# Substitutions in an antibody Fv directed at a RelE/ParE family toxin

The target was a type II toxin-antitoxin system RelE/ParE family toxin from Flavobacteriaceae.

Target sequence (residues named without a prefix): MSNDRYSIFWTSIAKQSYVNELDFIKYKWNLKEVEKFMHMVEHQLSLLSNNVLQGRLSVKTGIYKLMISKQTSLFYVYRKDKKQIDLLLFWNNSKNPKALKNLLSKFKS

Starting Fv (heavy chain H: and light chain L:, each numbered sequentially): VH: QVQLVQSGAEVKKPGASVKVSCKAFGYTFTDYQIHWVRQAPGQGLEWVGWINLKSGNTNYAQKFQGRVTMTRDTSISTAYMELSRLRSDDTAVYYCARSLVLDDGMNIWGQGTMVTVSS VL: DIQMTQSPSSVSASVGDRVTIACRASESTDSFLNWYQQRPGKAPQLLIYAYRILQSGVPSRFSGSGSGTDFTLTINSLQPEDFATYYCQQSNGGTVTFGGGTKLEIK

Backbone model:
């Protein structure tokens, strides 16, 4: 139905960092909270895919940031030539901001 | 209690069709996918396809294209798989299983429905 | 379609042993690897999802590891209830593929 639908591509780092967030949630809380987080991510990605939601753009890098929850942010970019969204990194907001900056520099704009 | 309950065993002749049902309990039906997975006697697991329960969109394994139809009735939280033009090598236990839409980890399984195709 | 190769196809082991089961994908996929246990006469059960997250009720003697195309399931200190068939599973482009299975038998 929607002609504006973007496909979602999970980079290797996005997959790894997503699972790290699942590990964190399991350790800190429980498996019910893991499932709730997975549902939340699925919902947010659906909204991104349908162009209903958009994260905050860093004009300097071309990277978007979307707050998934209080503890987790998603970093992503658009591949307009492919009508695709590349998921770059799921970030735990309690971690060192310098480590985030270093990780994001590897994706260059 | 979260569970999937399937319809009973079926015995069919070659060339017939079978429709297996899978009723969901204890959760919001349309938040998930339902997969159908079969297992012939003494064999491994073979994915047949999935249905997105909110949209009704389906994806079938190439082997079953043109012979399988997956549907659902959201008013009674029930998914269906219909397999047509049955042949003896379709004899198997057919399972329904639930996953998230974006993650195909099947965390709830039905009890299985034996479908026997014999002349 | 992605191809999932499990090895070994069967393994014979004793209670208390450590067993490792391998799963190799023919290429990197757009999904996460899952592991299932199937006891004789029963439906499969999800054991591990997202490469290494244990499903509720799964004992800590089970662990998953790996990345890219090579993954392992490890069972430390086998118990009698662990003698079953194990399957890995991934998806690619919306198509789901199971490995051929590894039958774990009592020695």
């Amino acid at each position: 139905m929607s002609n504006d639908r973007y496909s979602i591509f999970w980079t290797s780092i996005a997959k790894q960092s997503y699972v790290n967030e699942l590990d964190f949630i399991k350790y800190k809380w429980n498996l019910k909270e893991v499932e709730k987080f997975m549902h939340m991510v699925e919902h947010q990605l659906s909204l991104l895919s349908n162009n209903v939601l958009q994260g905050r753009l860093s004009v300097k890098t071309g990277i978007y940031k979307l707050m998934i929850s209080k503890q987790t942010s998603l970093f992503y970019v658009y591949r307009k030539d492919k009508k695709q969204i590349d998921l770059l990194l799921f970030w735990n907001n309690s971690k060192n901001p310098k480590a985030l900056k270093n990780l994001l520099s590897k994706f260059k704009s | 209690q979260v569970q999937l309950v399937q319809s009973g065993a079926e015995v069919k002749k070659p060339g017939a069709s079978v429709k297996v049902s899978c009723k969901a309990f204890g959760y919001t039906f349309t938040d998930y996918q339902i997969h159908w997975v079969r297992q012939a006697p003494g064999q491994g697991l073979e994915w047949v396809g999935w249905i997105n329960l909110k949209s009704g969109n389906t994806n079938y394994a190439q082997k079953f294209q043109g012979r399988v139809t997956m549907t659902r009735d959201t008013s009674i939280s029930t998914a269906y798989m219909e397999l047509s033009r049955l042949r003896s090598d379709d004899t198997a236990v057919y399972y329904c299983a639930r996953s998230l839409v974006l993650d195909d980890g099947m965390n709830i399984w039905g009890q299985g429905t034996m479908v026997t195709v014999s002349s | 379609d992605i191809q999932m190769t499990q090895s070994p196809s069967s393994v014979s082991a004793s209670v208390g042993d450590r067993v490792t089961i391998a799963c190799r994908a023919s290429e990197s996929t757009d999904s996460f690897l899952n592991w299932y246990q199937q006891r004789p006469g029963k439906a499969p059960q999800l054991l591990i999802y997202a490469y290494r997250i244990l499903q509720s009720g799964v004992p800590s003697r089970f662990s998953g590891s790996g990345s890219g195309t090579d993954f392992t399931l490890t069972i430390n200190s086998l118990q009698p209830e662990d003698f079953a068939t194990y399957y890995c599973q991934q998806s690619n482009g919306g198509t789901v593929t199971f490995g051929g299975g590894t039958k774990l038998e009592i020695k």

All structures and effects on binding described here were computed, and none was measured.

## Step 1: L:I53->L + L:L54->V

L:I53->L + L:L54->V was predicted to be a large loss for binding. In the starting design, L:I53 in CDR-L2 lay against the target's helical residues V19, L22 and D23, while L:L54 only grazed K26 and L31. The variant could not be placed on the target with confidence. Both side chains stayed hydrophobic, which suggests that shape mattered here, although neither substitution could be singled out. The starting design was retained.

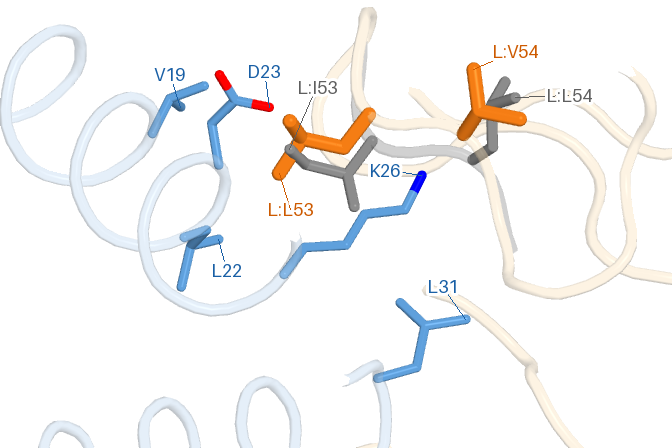
L:I53->L + L:L54->V near V19, L22, D23, K26 and L31, with old side chains in gray, new ones in orange and target residues in blue. Throughout, dashed lines are the polar contacts of just the one model drawn; the discussion ignores those that don't recur across predictions.

## Step 2: L:L54->Y

Carrying L:L54->Y, the binder was expected to attach far less firmly than the starting design, and the substitution was dropped. No reliable bound arrangement emerged. The leucine's marginal contact with K26 and L31 did not explain so large an effect, though a bulky aromatic ring may have disturbed the conformation of CDR-L2.

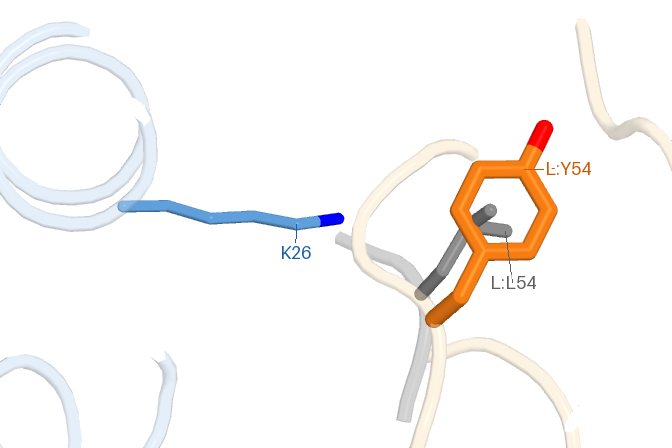
L:L54->Y beside target residue K26.

## Step 3: H:R98->G

Grafting H:R98->G onto the starting design greatly loosened its predicted grip on the target. H:R98, at the base of CDR-H3, had formed a salt bridge with E35, and the variant had no dependable binding position. Glycine removes the positive charge and frees the backbone, so lost charge pairing, a more mobile loop or both may have been responsible. The arginine was kept.

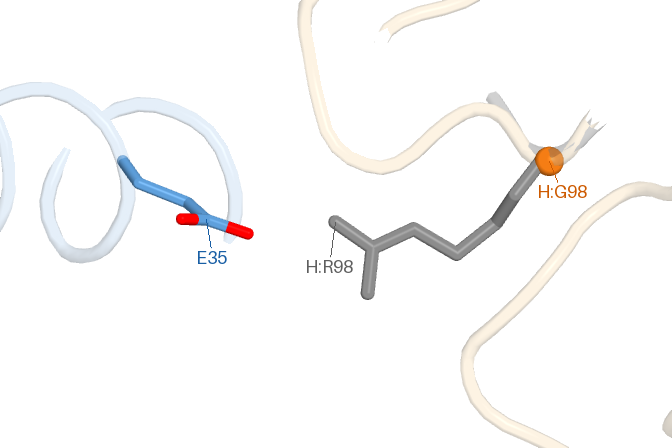
H:R98->G near target residue E35, with the variant superimposed on the earlier design's pose.

## Step 4: H:D104->H + L:D30->N

H:D104->H + L:D30->N was computed to be a large gain for binding, and the variant became the best design so far. In CDR-H3, H:D104 had made no lasting contact, whereas the histidine hydrogen-bonded to Y18 and rested against Y18 and M38. In CDR-L1, L:D30 had only brushed W10 and K15, whereas the asparagine hydrogen-bonded to the backbone of strand residues I8 and W10 and lay against W10. Nearby, H:L100 gained contact with E42, and H:D103 lost its contact with M38.

A ring plausibly suited the tyrosine and methionine surface better than a carboxylate did. Asparagine, unlike a charged aspartate, can also donate hydrogen bonds to backbone carbonyls. Because the substitutions came together, their shares of the gain were unknown, and both were carried forward.

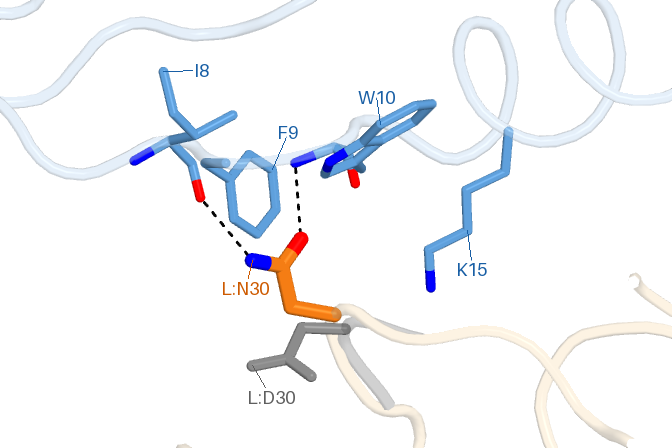
L:D30->N with target residues I8, F9, W10 and K15.

## Step 5: H:L102->N + L:N30->F

With H:L102->N + L:N30->F, the binder was predicted to attach much less firmly than the best design so far. H:L102 in CDR-H3 had leaned on W10 and made a backbone hydrogen bond to E42, but the asparagine held no stable contact, and H:L100 also lost touch with E42. L:F30 still met W10 and made a backbone hydrogen bond to K15, but the bonds to the I8 and W10 backbone were gone. Losing either the hydrophobic side chain or the amide could have been costly, and neither substitution was kept.

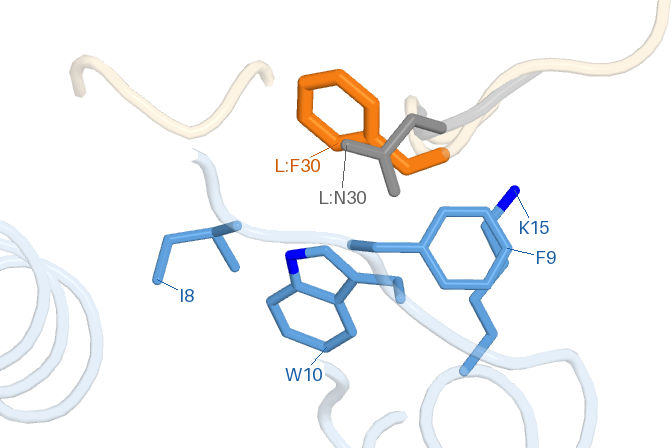
L:N30->F with target residues I8, F9, W10 and K15.

## Step 6: H:H104->F

Introducing H:H104->F into the best design so far left its modelled grip about unchanged. Phenylalanine preserved the packing against Y18 and M38 but could not hydrogen-bond to Y18. This suggested that the ring's packing mattered more than the bond, or that greater hydrophobicity made up for its loss. Histidine stayed in place.

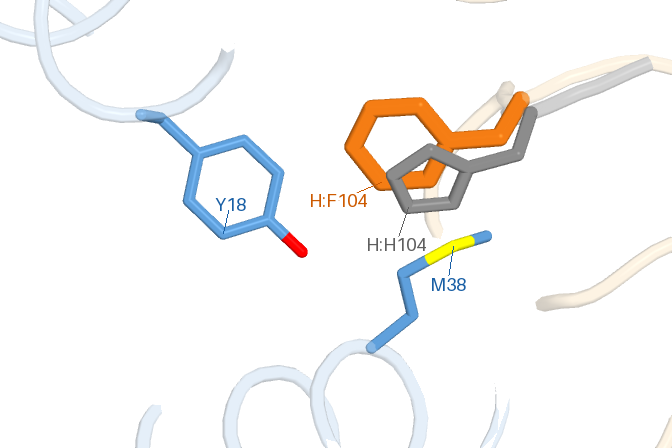
H:H104->F with target residues Y18 and M38.

## Step 7: L:R52->Y

L:R52->Y was a large predicted loss for binding and was discarded. The CDR-L2 arginine had lain along V19, hydrogen-bonded to N20 and formed a salt bridge with D23. With tyrosine, no trustworthy complex was obtained. A rigid, neutral ring probably could not replace a long, flexible side chain whose charged tip reached the polar residues of this helix.

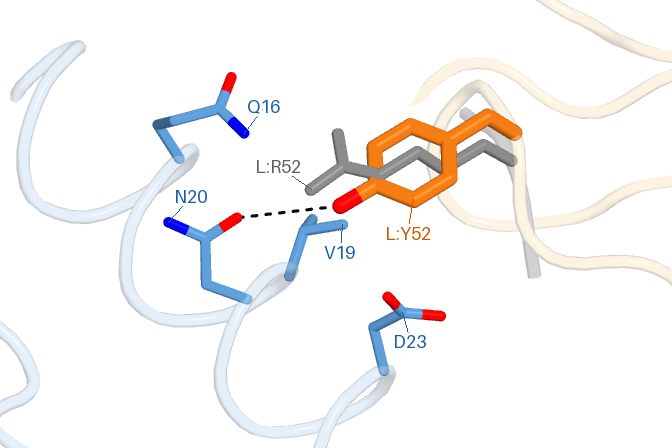
L:R52->Y with target residues Q16, V19, N20 and D23.

## Step 8: H:H104->I + L:R52->Q

Bearing H:H104->I + L:R52->Q, the binder was expected to hold the target far less firmly, and the pair was dropped. Its position on the target was too uncertain to assign contacts. Glutamine can hydrogen-bond but cannot form the salt bridge with D23, and isoleucine lacks the flat ring that histidine and phenylalanine had presented to Y18 and M38. The result fitted a need for arginine at L:52, but did not isolate it.

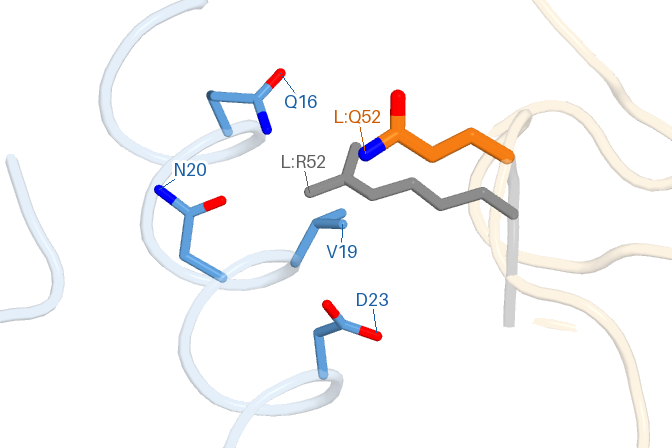
L:R52->Q with target residues Q16, V19, N20 and D23.

## Step 9: H:L100->F + H:V101->G

Adding H:L100->F + H:V101->G to the best design so far loosened its computed grip. In CDR-H3, H:L100 had covered M38, H39 and E42, whereas phenylalanine sat against E35 and M38. H:V101 had met E42 through packing and a backbone hydrogen bond, but glycine scarcely reached it. H:L102 also lost its W10 contact and its backbone bond to E42. The larger ring, the more flexible glycine or both may have shifted the loop, and neither was retained.

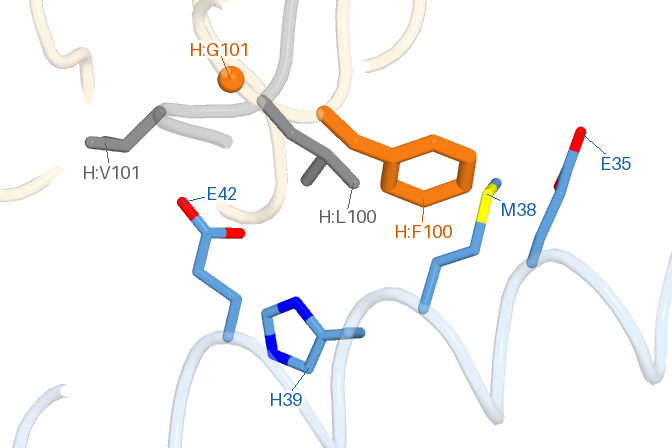
H:L100->F + H:V101->G with target residues E35, M38, H39 and E42.

## Step 10: L:Q55->H

L:Q55->H was predicted to be roughly binding-neutral. Glutamine and histidine at this CDR-L2 position each only skimmed L31, consistent with a peripheral site that contributed little in either form. The glutamine remained.

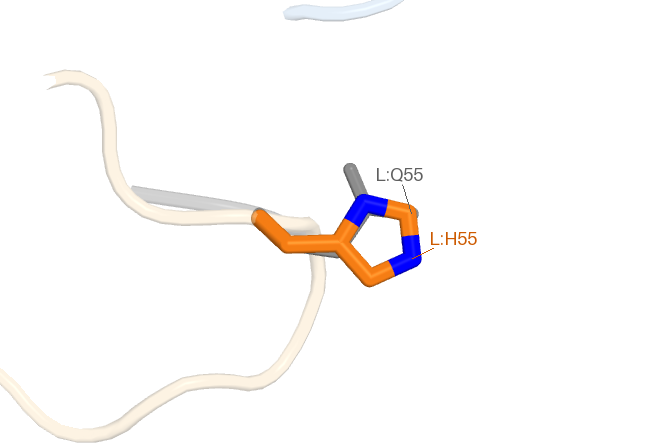
L:Q55->H, with no target residue near enough to be drawn.

## Step 11: L:Y51->M + L:R52->Y

Carrying L:Y51->M + L:R52->Y, the binder was modelled as attaching much less firmly, so the best design so far stood. Both original CDR-L2 residues had rested on V19, with the arginine also engaging N20 and D23, and the variant found no convincing placement. Since L:R52->Y alone had been highly unfavorable in step 7, the effect of the methionine could not be judged.

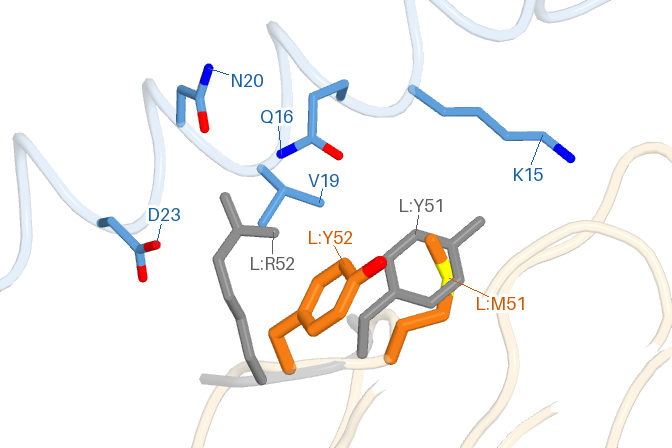
L:Y51->M + L:R52->Y with target residues K15, Q16, V19, N20 and D23.

## Step 12: H:V101->P

Grafting H:V101->P onto the best design so far improved its predicted grip, and the substitution was carried forward. Valine had contacted only E42. Proline gave up the backbone hydrogen bond to that residue, as expected without an amide hydrogen, but fitted against M38, H39 and E42.

Its neighbors adjusted as well: H:L100 exchanged contact with E42 for E35, and H:L102 exchanged W10 for Y18 and V41. Proline's restricted backbone may have held CDR-H3 in a shape that matched the helical surface. The poorer result with glycine in step 9 agreed with this reading, although that variant had a second substitution.

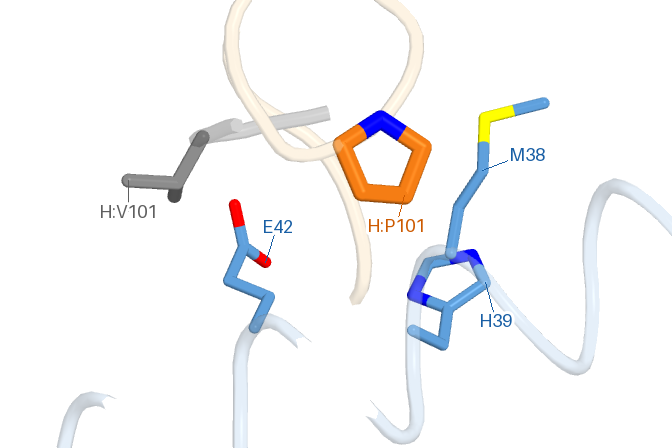
H:V101->P with target residues M38, H39 and E42, the previous binder being superimposed on the new pose.

## Step 13: H:Y32->L + L:S31->Y

H:Y32->L + L:S31->Y was a large computed loss for binding relative to the proline-containing design, and was not kept. H:Y32 in CDR-H1 had hydrogen-bonded to E35 and lain against H39, whereas the shorter, nonpolar leucine made no persistent contact. In CDR-L1, the backbone hydrogen bond from L:S31 to K15 gave way to a glancing contact, perhaps because tyrosine displaced the loop. The salt bridge between H:R98 and E35, absent from the best design so far, reappeared but did not compensate.

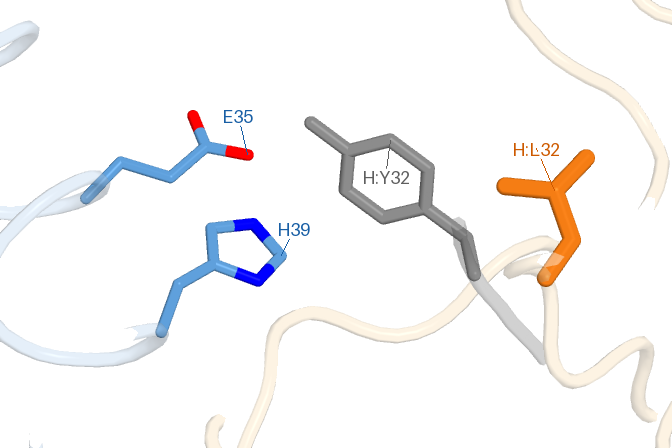
H:Y32->L with target residues E35 and H39.

## Step 14: H:Y32->T + L:N30->R

With H:Y32->T + L:N30->R, the binder was predicted to attach far less firmly, and both were discarded. Threonine, probably too short despite its hydroxyl, lost the bond to E35 and only grazed H39. Arginine kept a hydrogen bond to the I8 backbone but lost both bonding and packing with W10, and L:S31 lost its backbone bond to K15. Either site could have driven the decline.

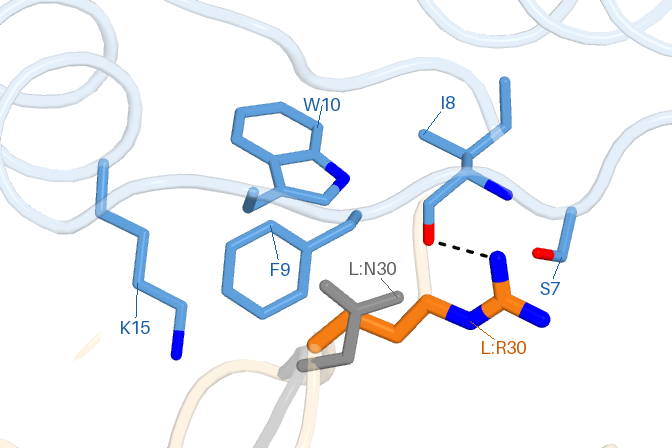
L:N30->R with target residues S7, I8, F9, W10 and K15.

## Step 15: L:N30->I + L:F32->I

Placing L:N30->I + L:F32->I in the best design so far greatly loosened its expected grip, and the pair was rejected. L:I30 made a backbone hydrogen bond to K15 but no longer engaged the strand. L:F32 had spanned W10, K15, Y18 and V19, of which the smaller isoleucine reached only Y18. L:A50 gained contact with V19, but the hydrogen bonds from H:L102 to E42, H:H104 to Y18 and L:S31 to K15 disappeared. These CDR-L1 changes therefore seemed to have altered the seating of both chains.

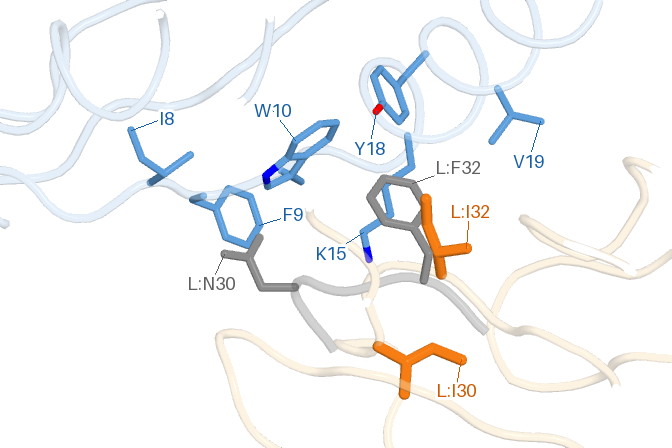
L:N30->I + L:F32->I with target residues I8, F9, W10, K15, Y18 and V19.

## Final design: H:V101->P + H:D104->H + L:D30->N

The best design overall combined the substitutions of steps 4 and 12. It was predicted to bind far better than the start, with a confidently modelled interface.

Final sequence: VH: QVQLVQSGAEVKKPGASVKVSCKAFGYTFTDYQIHWVRQAPGQGLEWVGWINLKSGNTNYAQKFQGRVTMTRDTSISTAYMELSRLRSDDTAVYYCARSLPLDHGMNIWGQGTMVTVSS VL: DIQMTQSPSSVSASVGDRVTIACRASESTNSFLNWYQQRPGKAPQLLIYAYRILQSGVPSRFSGSGSGTDFTLTINSLQPEDFATYYCQQSNGGTVTFGGGTKLEIK

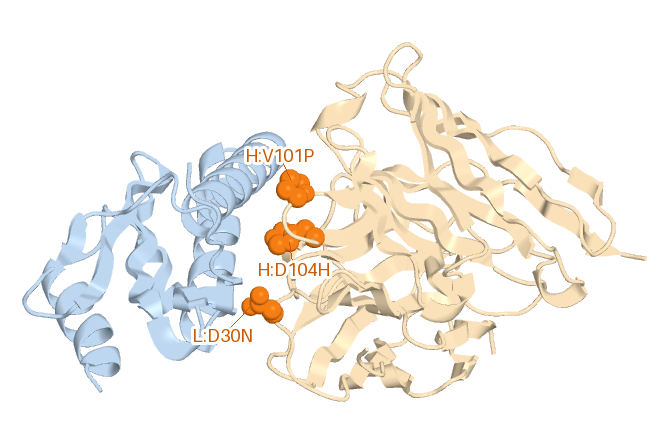
The whole final complex, with the target in pale blue, the binder in pale orange and side chains that differ from the start as orange spheres.

In the heavy chain, the predictions favored a largely hydrophobic CDR-H3 against the target's helices. Proline at H:101 met M38, H39 and E42 between leucines at H:100 and H:102, and either histidine or phenylalanine at H:104 covered Y18 and M38. The better designs also kept H:Y32 against E35 and H39, and arginine at H:98, although its salt bridge was absent from the final model.

In the light chain, they favored an amide at L:30 for the I8 and W10 backbone, a small residue at L:31 and a broad aromatic at L:32. Arginine at L:52 paired with N20 and D23, while L:Y51 and L:I53 rested on V19 and the untested framework residue L:Y49 covered V34 and M38.

The clearest substitutions to avoid, each tested alone, were H:R98->G, L:R52->Y and L:L54->Y. Paired substitutions argued less directly against making CDR-H3 more flexible or its tip polar, removing the rings at H:32 or L:32, replacing L:N30 with a larger or nonpolar residue, and reshaping L:I53 and L:L54.